Scientist: The target is a response regulator from Lichenicola cladoniae, or possibly one domain of it: MTKFGPRVLVADDEGLVLMVMAMALEDAGYEVLTACDGAEALALIEHPDQIRLVVTDINMPAFNGFDVAKRARERHPGLPIVFVTALPDQVYARVNGEPFHCLPKPFALQRLVTTVDEMLAEL

The starting binder is a nanobody, numbered sequentially along its chain: QVQLVESGGGLVQAGGSLRLSCAASGFTARISSMHWYRQAPGKEREWVAAIDFLFGDTHYADSVKGRFTISRDNAKNTVYLQMNSLKPEDTAVYYCNVQAIDSRLRALSYWGQGTQVTVSS

Co-folded model of the target and the binder:
Amino acid sequence: MTKFGPRVLVADDEGLVLMVMAMALEDAGYEVLTACDGAEALALIEHPDQIRLVVTDINMPAFNGFDVAKRARERHPGLPIVFVTALPDQVYARVNGEPFHCLPKPFALQRLVTTVDEMLAEL
Amino acid sequence: QVQLVESGGGLVQAGGSLRLSCAASGFTARISSMHWYRQAPGKEREWVAAIDFLFGDTHYADSVKGRFTISRDNAKNTVYLQMNSLKPEDTAVYYCNVQAIDSRLRALSYWGQGTQVTVSS
């Protein structure tokens, strides 16, 4: 194989946060696409190779994480989505039973890796 | 067959307590979280509480913080909502919601049929 494992999109407008999340997932064996804002994330969602999971911050310029999640689900029905947020209560209130996972900030990078591993684990 | 069975609803006086249960069975998908929602007559459904199955984190709507506690039986796929200091405003049908990842790695959401909670003044 000439590629990493499953392809994961990570979107966050804080460059250092984005970099450390991407490095942690790459070290765990994932092929990581990074986006520094919502518009870049939306463009990557159109990628010809299938993205298997999206990790997105909520507050990003151009399009927020909810916009990214909506488009991702429109293009890839059932796609697993992880929101990283300091305010998970507000995410749960907004999504109204749609299937999203929240990873509360602050989090250890191992929690991110464990979350993605579990969501992409083969049965 | 996926089944969600809510129980524990009923009529209670203001200031009283109730404990709701939601038992999930028949899942071949991996449960990621379980939630409680509620809907009062003529109102939109609103989120109440959540428990994450991976880390055990709990979250609550502002309107119930300090009064309601969500918990999980580790031996079963069963989630509880302990409701204390009940108010007439808590009157609603309470729904269990399960979020899961299936064998094709799709995120899925399942709803129970609901259980009525009525709080009299």

Where does it sit?

Colleague: The site spans the target's helical residues P88 to A93 and R111 to L120, the loops around G78 and G97, and the C-terminal tail. The binder uses all three CDRs and part of its framework. Every structure and outcome here comes from prediction, with nothing measured at the bench.

Scientist: What does the first trial, L105I in CDR3, do?

Colleague: It is predicted to be advantageous and becomes the current lead. Leucine rests against the target's L120, while isoleucine also reaches P80. Branching nearer the backbone may suit this nonpolar patch.

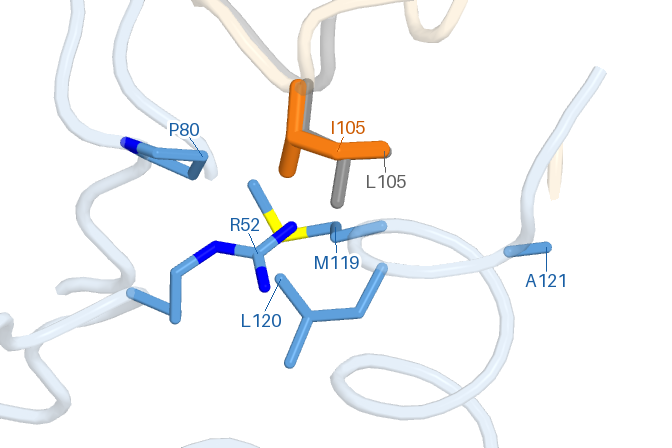
L105I near target P80 and L120, with the old side chain gray, the new one orange and target residues blue. Dashes in these pictures mark polar contacts in a single prediction; some don't hold up in repeat predictions, and the text doesn't count them.

Scientist: And F55N, in CDR2?

Colleague: The calculation disfavors it. Phenylalanine lies against the target's R111 and T114. Asparagine keeps R111 and gains a backbone hydrogen bond there, but gives up T114, probably because it covers less of the helix. The binder's Y37 also shifts from target N96 and G97 toward Y92 and V95.

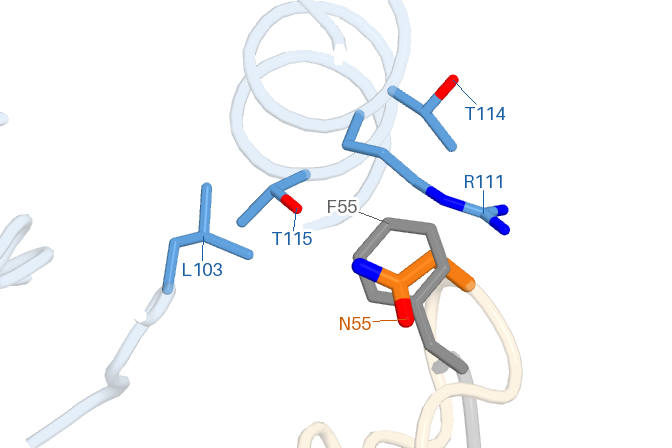
F55N beside target R111 and T114.

Scientist: What about S109Y, in CDR3?

Colleague: It is predicted to be severely damaging. Serine hydrogen-bonds to the backbone of target G97 and touches P99. With tyrosine, no reliable binding arrangement emerges, so crowding by the ring is only a guess.

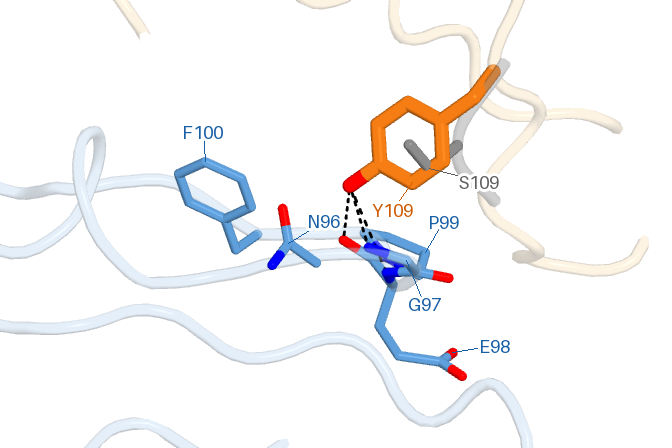
S109Y with the target loop from N96 to F100.

Scientist: How does Q99Y, in the same CDR, fare?

Colleague: The modelled interaction gets weaker. Glutamine hydrogen-bonds to the backbone of target E98 and F100, whereas tyrosine only leans on P99 and F100. The binder's I101 picks up target M119, but that apparently cannot make up for the lost bonds.

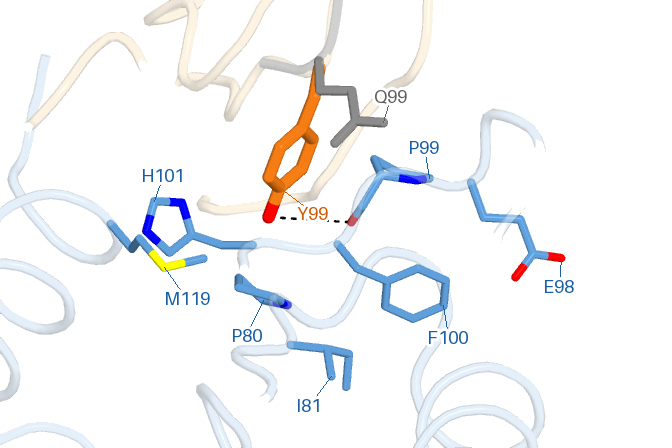
Q99Y near target E98, P99 and F100.

Scientist: And L108Y?

Colleague: That design is predicted to bind worse. Either side chain only grazes the target's P99, so the effect looks indirect. Binder D52 gains a hydrogen bond to target H101, while binder R45 loses its bond to N96 and I105 slips off P80.

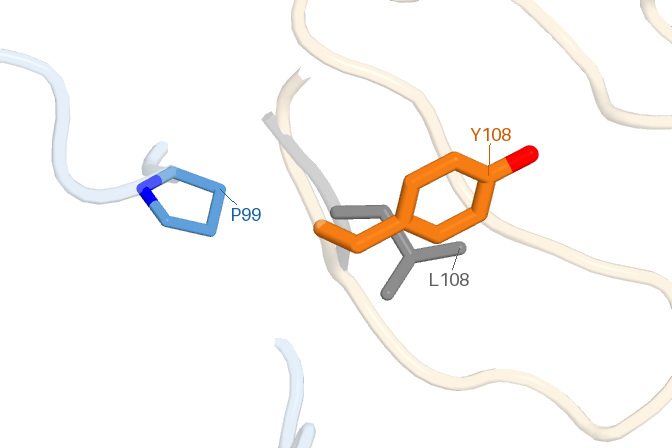
L108Y beside target P99.

Scientist: What happens with Q99H?

Colleague: The calculation favors it, so it joins I105 in the current lead. Histidine keeps the contact with target P99 and trades glutamine's backbone bonds at E98 and F100 for a bond at G97. A compact polar ring may fit this loop particularly well.

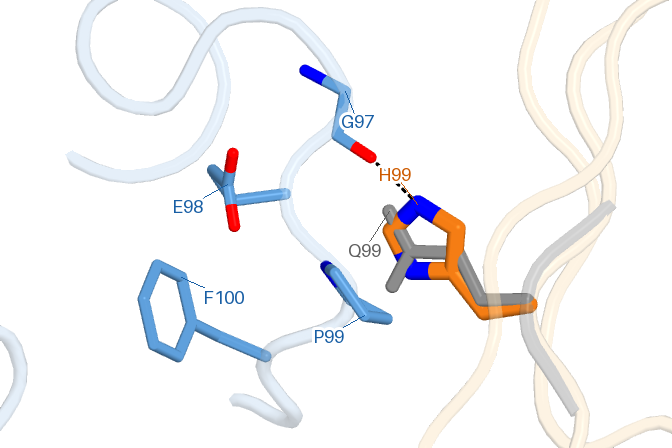
Q99H against target G97 to F100.

Scientist: And I105P?

Colleague: The modelled interaction gets stronger, and the current lead now carries H99 and P105. Once H99 is present, isoleucine touches only the target's L120, but proline meets both L120 and P80. Binder I101 also gains target M119. Proline restricts the backbone, which may hold CDR3 in a suitable shape.

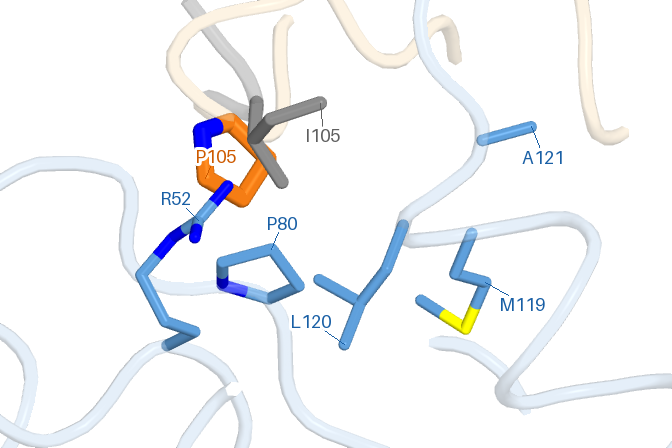
I105P near target P80 and L120.

Scientist: What does P105L, restoring the starting residue, do?

Colleague: It is predicted to bind far worse. Leucine retains target L120 but misses P80, and the binder's S103 comes away from L123. That fits the idea that proline positions its neighbors too.

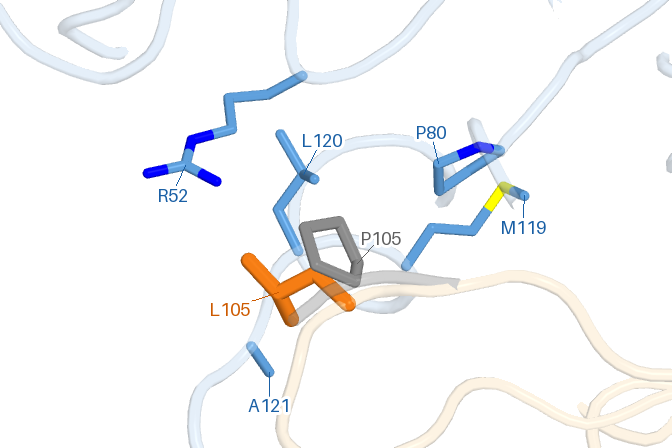
P105L near target P80 and L120.

Scientist: How about H99M?

Colleague: This substitution is predicted to be harmful. Methionine touches target G97 and P99, but cannot donate histidine's hydrogen bond to the G97 backbone. Nonpolar contact alone seems insufficient here.

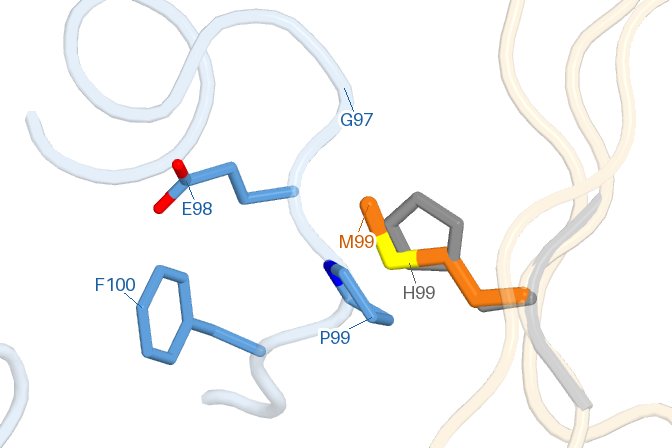
H99M beside target G97 and P99.

Scientist: And S103R, also in CDR3?

Colleague: It is predicted to be tolerated, with no real gain, so serine stays. The contact moves from the target's L123 to E122, without forming a salt bridge. Meanwhile binder R30 swaps its backbone bond to target E118 for a salt bridge and leaves L123. These exchanges may cancel out.

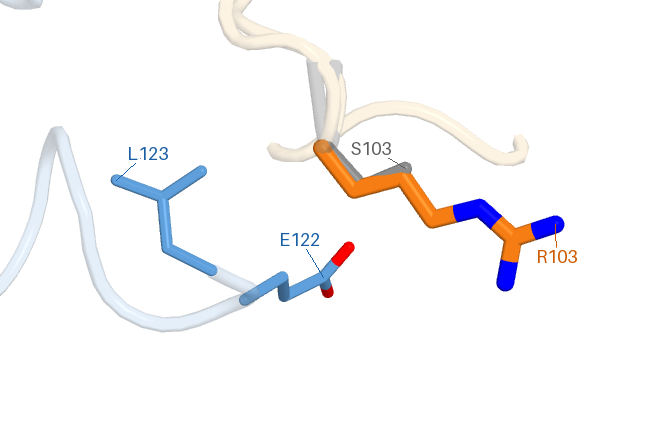
S103R near target E122 and L123.

Scientist: What about R106K?

Colleague: The calculation disfavors it. Arginine hydrogen-bonds to the backbone of target P77 and lies along P77 and G78. Lysine keeps the bond and the G78 contact but no longer lies against P77. That small difference is an uncertain explanation.

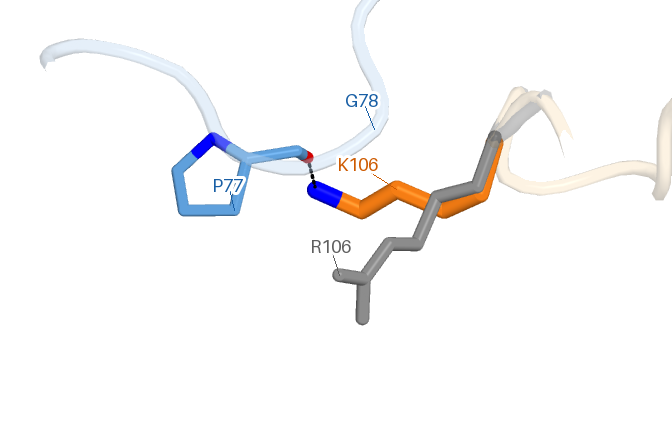
R106K beside target P77 and G78.

Scientist: And the same substitution nearby, R104K?

Colleague: It is predicted to be harmless but no better, so arginine remains. Arginine only brushes the target's R52, and the lysine variant makes a backbone hydrogen bond with it. This position seems peripheral.

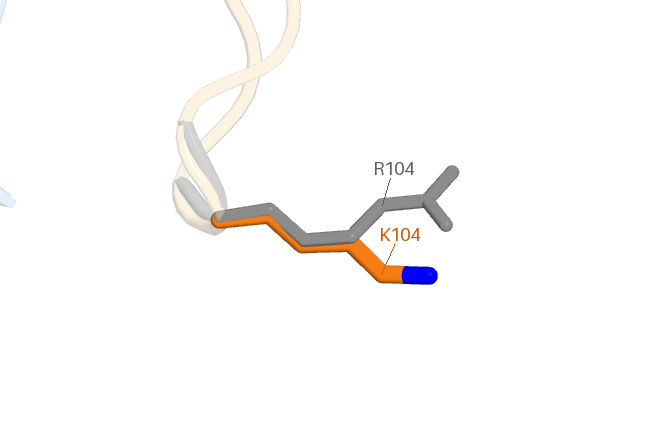
R104K, with no target residue near enough to be drawn.

Scientist: What does R106A do?

Colleague: The modelled interaction is essentially unchanged, and the current lead stands. Alanine keeps target G78 and loses P77 entirely, hydrogen bond included. So P77 appears dispensable, and the contacts do not explain why lysine does worse than arginine while alanine does not.

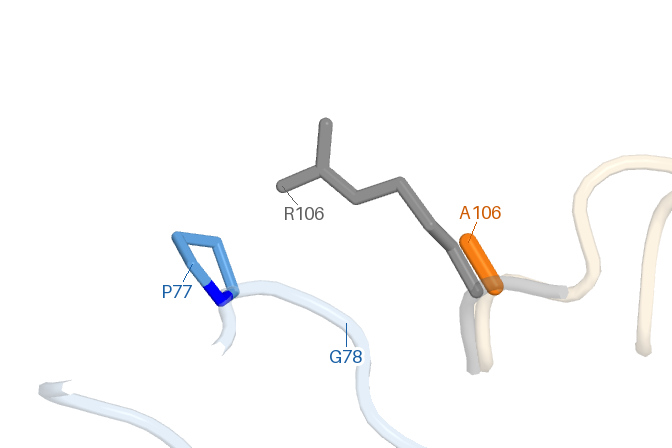
R106A beside target P77 and G78.

Scientist: How does S109R turn out?

Colleague: It is predicted to be very harmful. Arginine keeps target P99 and forms a salt bridge with E98, but loses serine's bond to the G97 backbone. A short hydrogen-bond donor close to the loop seems worth more than a charge pair on a long, flexible side chain.

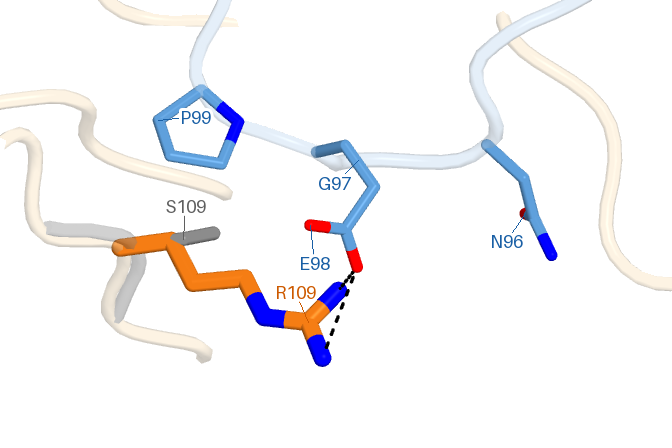
S109R near target G97, E98 and P99.

Scientist: And P105R?

Colleague: The modelled interaction weakens. Arginine hydrogen-bonds to the backbone of target L120 and touches L120 and E122, but abandons P80. As with leucine, losing both that contact and proline's rigidity could be the cost.

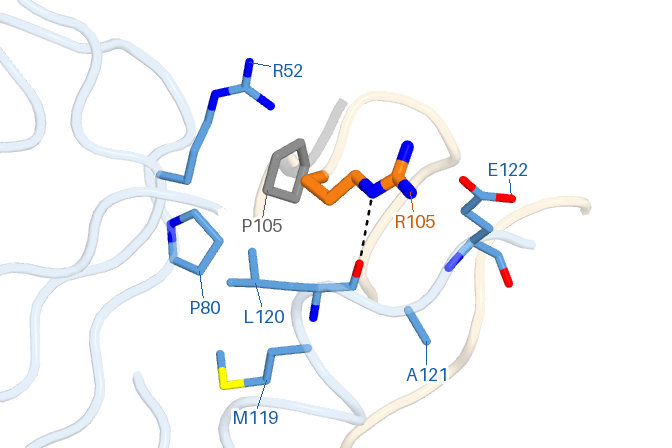
P105R among target P80, L120 and E122.

Scientist: What about H99K?

Colleague: That one is strongly disfavored by the calculation. Lysine keeps target P99 and the G97 backbone bond, and even bonds to the E98 backbone. Elsewhere, binder R30 gains a salt bridge with E118 and L54 loses T115. These contacts hardly explain so large a drop. Perhaps confining a charge is costly, but hydrogen bonding alone is evidently not enough.

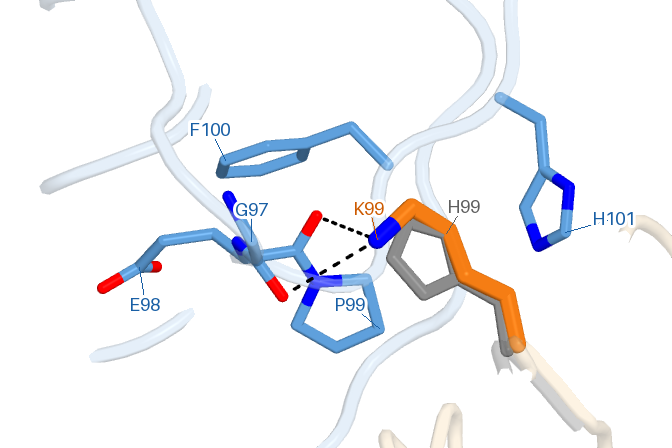
H99K against target G97, E98 and P99.

Scientist: And S109Y, this time alongside H99 and P105?

Colleague: It is again predicted to bind far worse. Now there is an arrangement to inspect: tyrosine touches target P99 but lacks serine's bond to G97. Binder Y37 gains a bond to the V95 backbone and H99 reaches F100, without rescuing the design. Both bulky replacements for serine suggest that this spot needs something small and polar.

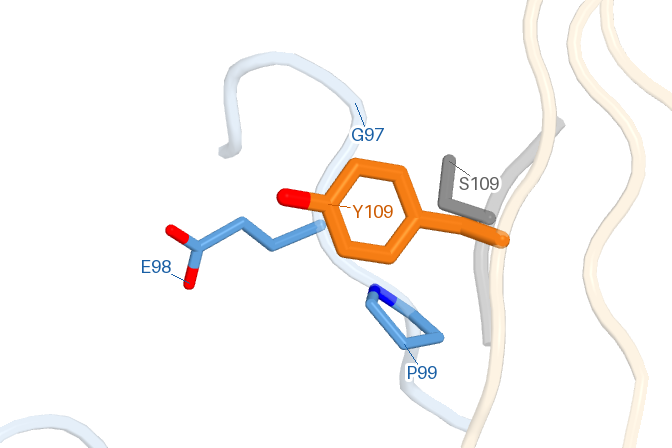
S109Y beside target G97, E98 and P99.

Scientist: Which design comes out best overall?

Colleague: The one carrying Q99H and L105P, the latter reached by way of isoleucine. It is predicted to bind far better than the start, with a confidently modelled interface: QVQLVESGGGLVQAGGSLRLSCAASGFTARISSMHWYRQAPGKEREWVAAIDFLFGDTHYADSVKGRFTISRDNAKNTVYLQMNSLKPEDTAVYYCNVHAIDSRPRALSYWGQGTQVTVSS

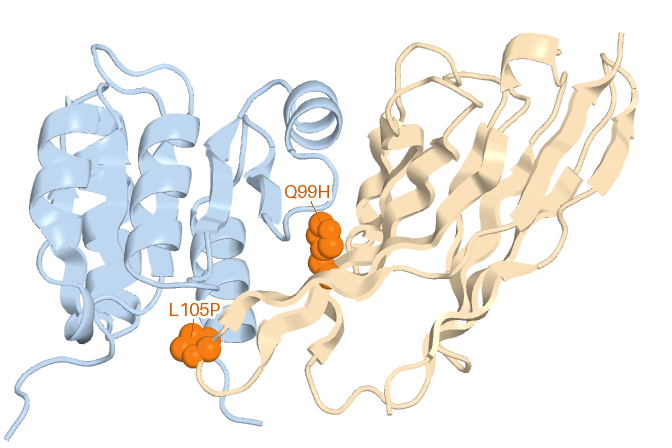
The whole final complex, with the target pale blue, the binder pale orange and side chains that differ from the start as orange spheres.

Scientist: So what does this target want from a binder?

Colleague: The predictions favor close, uncharged hydrogen-bond donors against the backbone of target G97: histidine at binder position 99 and serine at 109. At 105 they favor compact, rigid proline spanning target P80 and L120. At 55, phenylalanine against target R111 and T114 is preferred to asparagine.

Other modelled contacts are untested by substitution. Binder H35, W47, A50 and H59 surround target Y92, while Y37 and W111 meet G97. Binder L54 lies along target T114, T115 and E118, and D57 and K65 form salt bridges with target R111 and D89, respectively.

The calculations argue against bulky side chains at 109, lysine, methionine or tyrosine at 99, leucine or arginine at 105, and tyrosine at 108. Positions 103, 104 and 106 look more forgiving, apart from lysine at 106. An added salt bridge or hydrogen bond does not by itself improve predicted binding, and fit against the target's loops appears to matter more.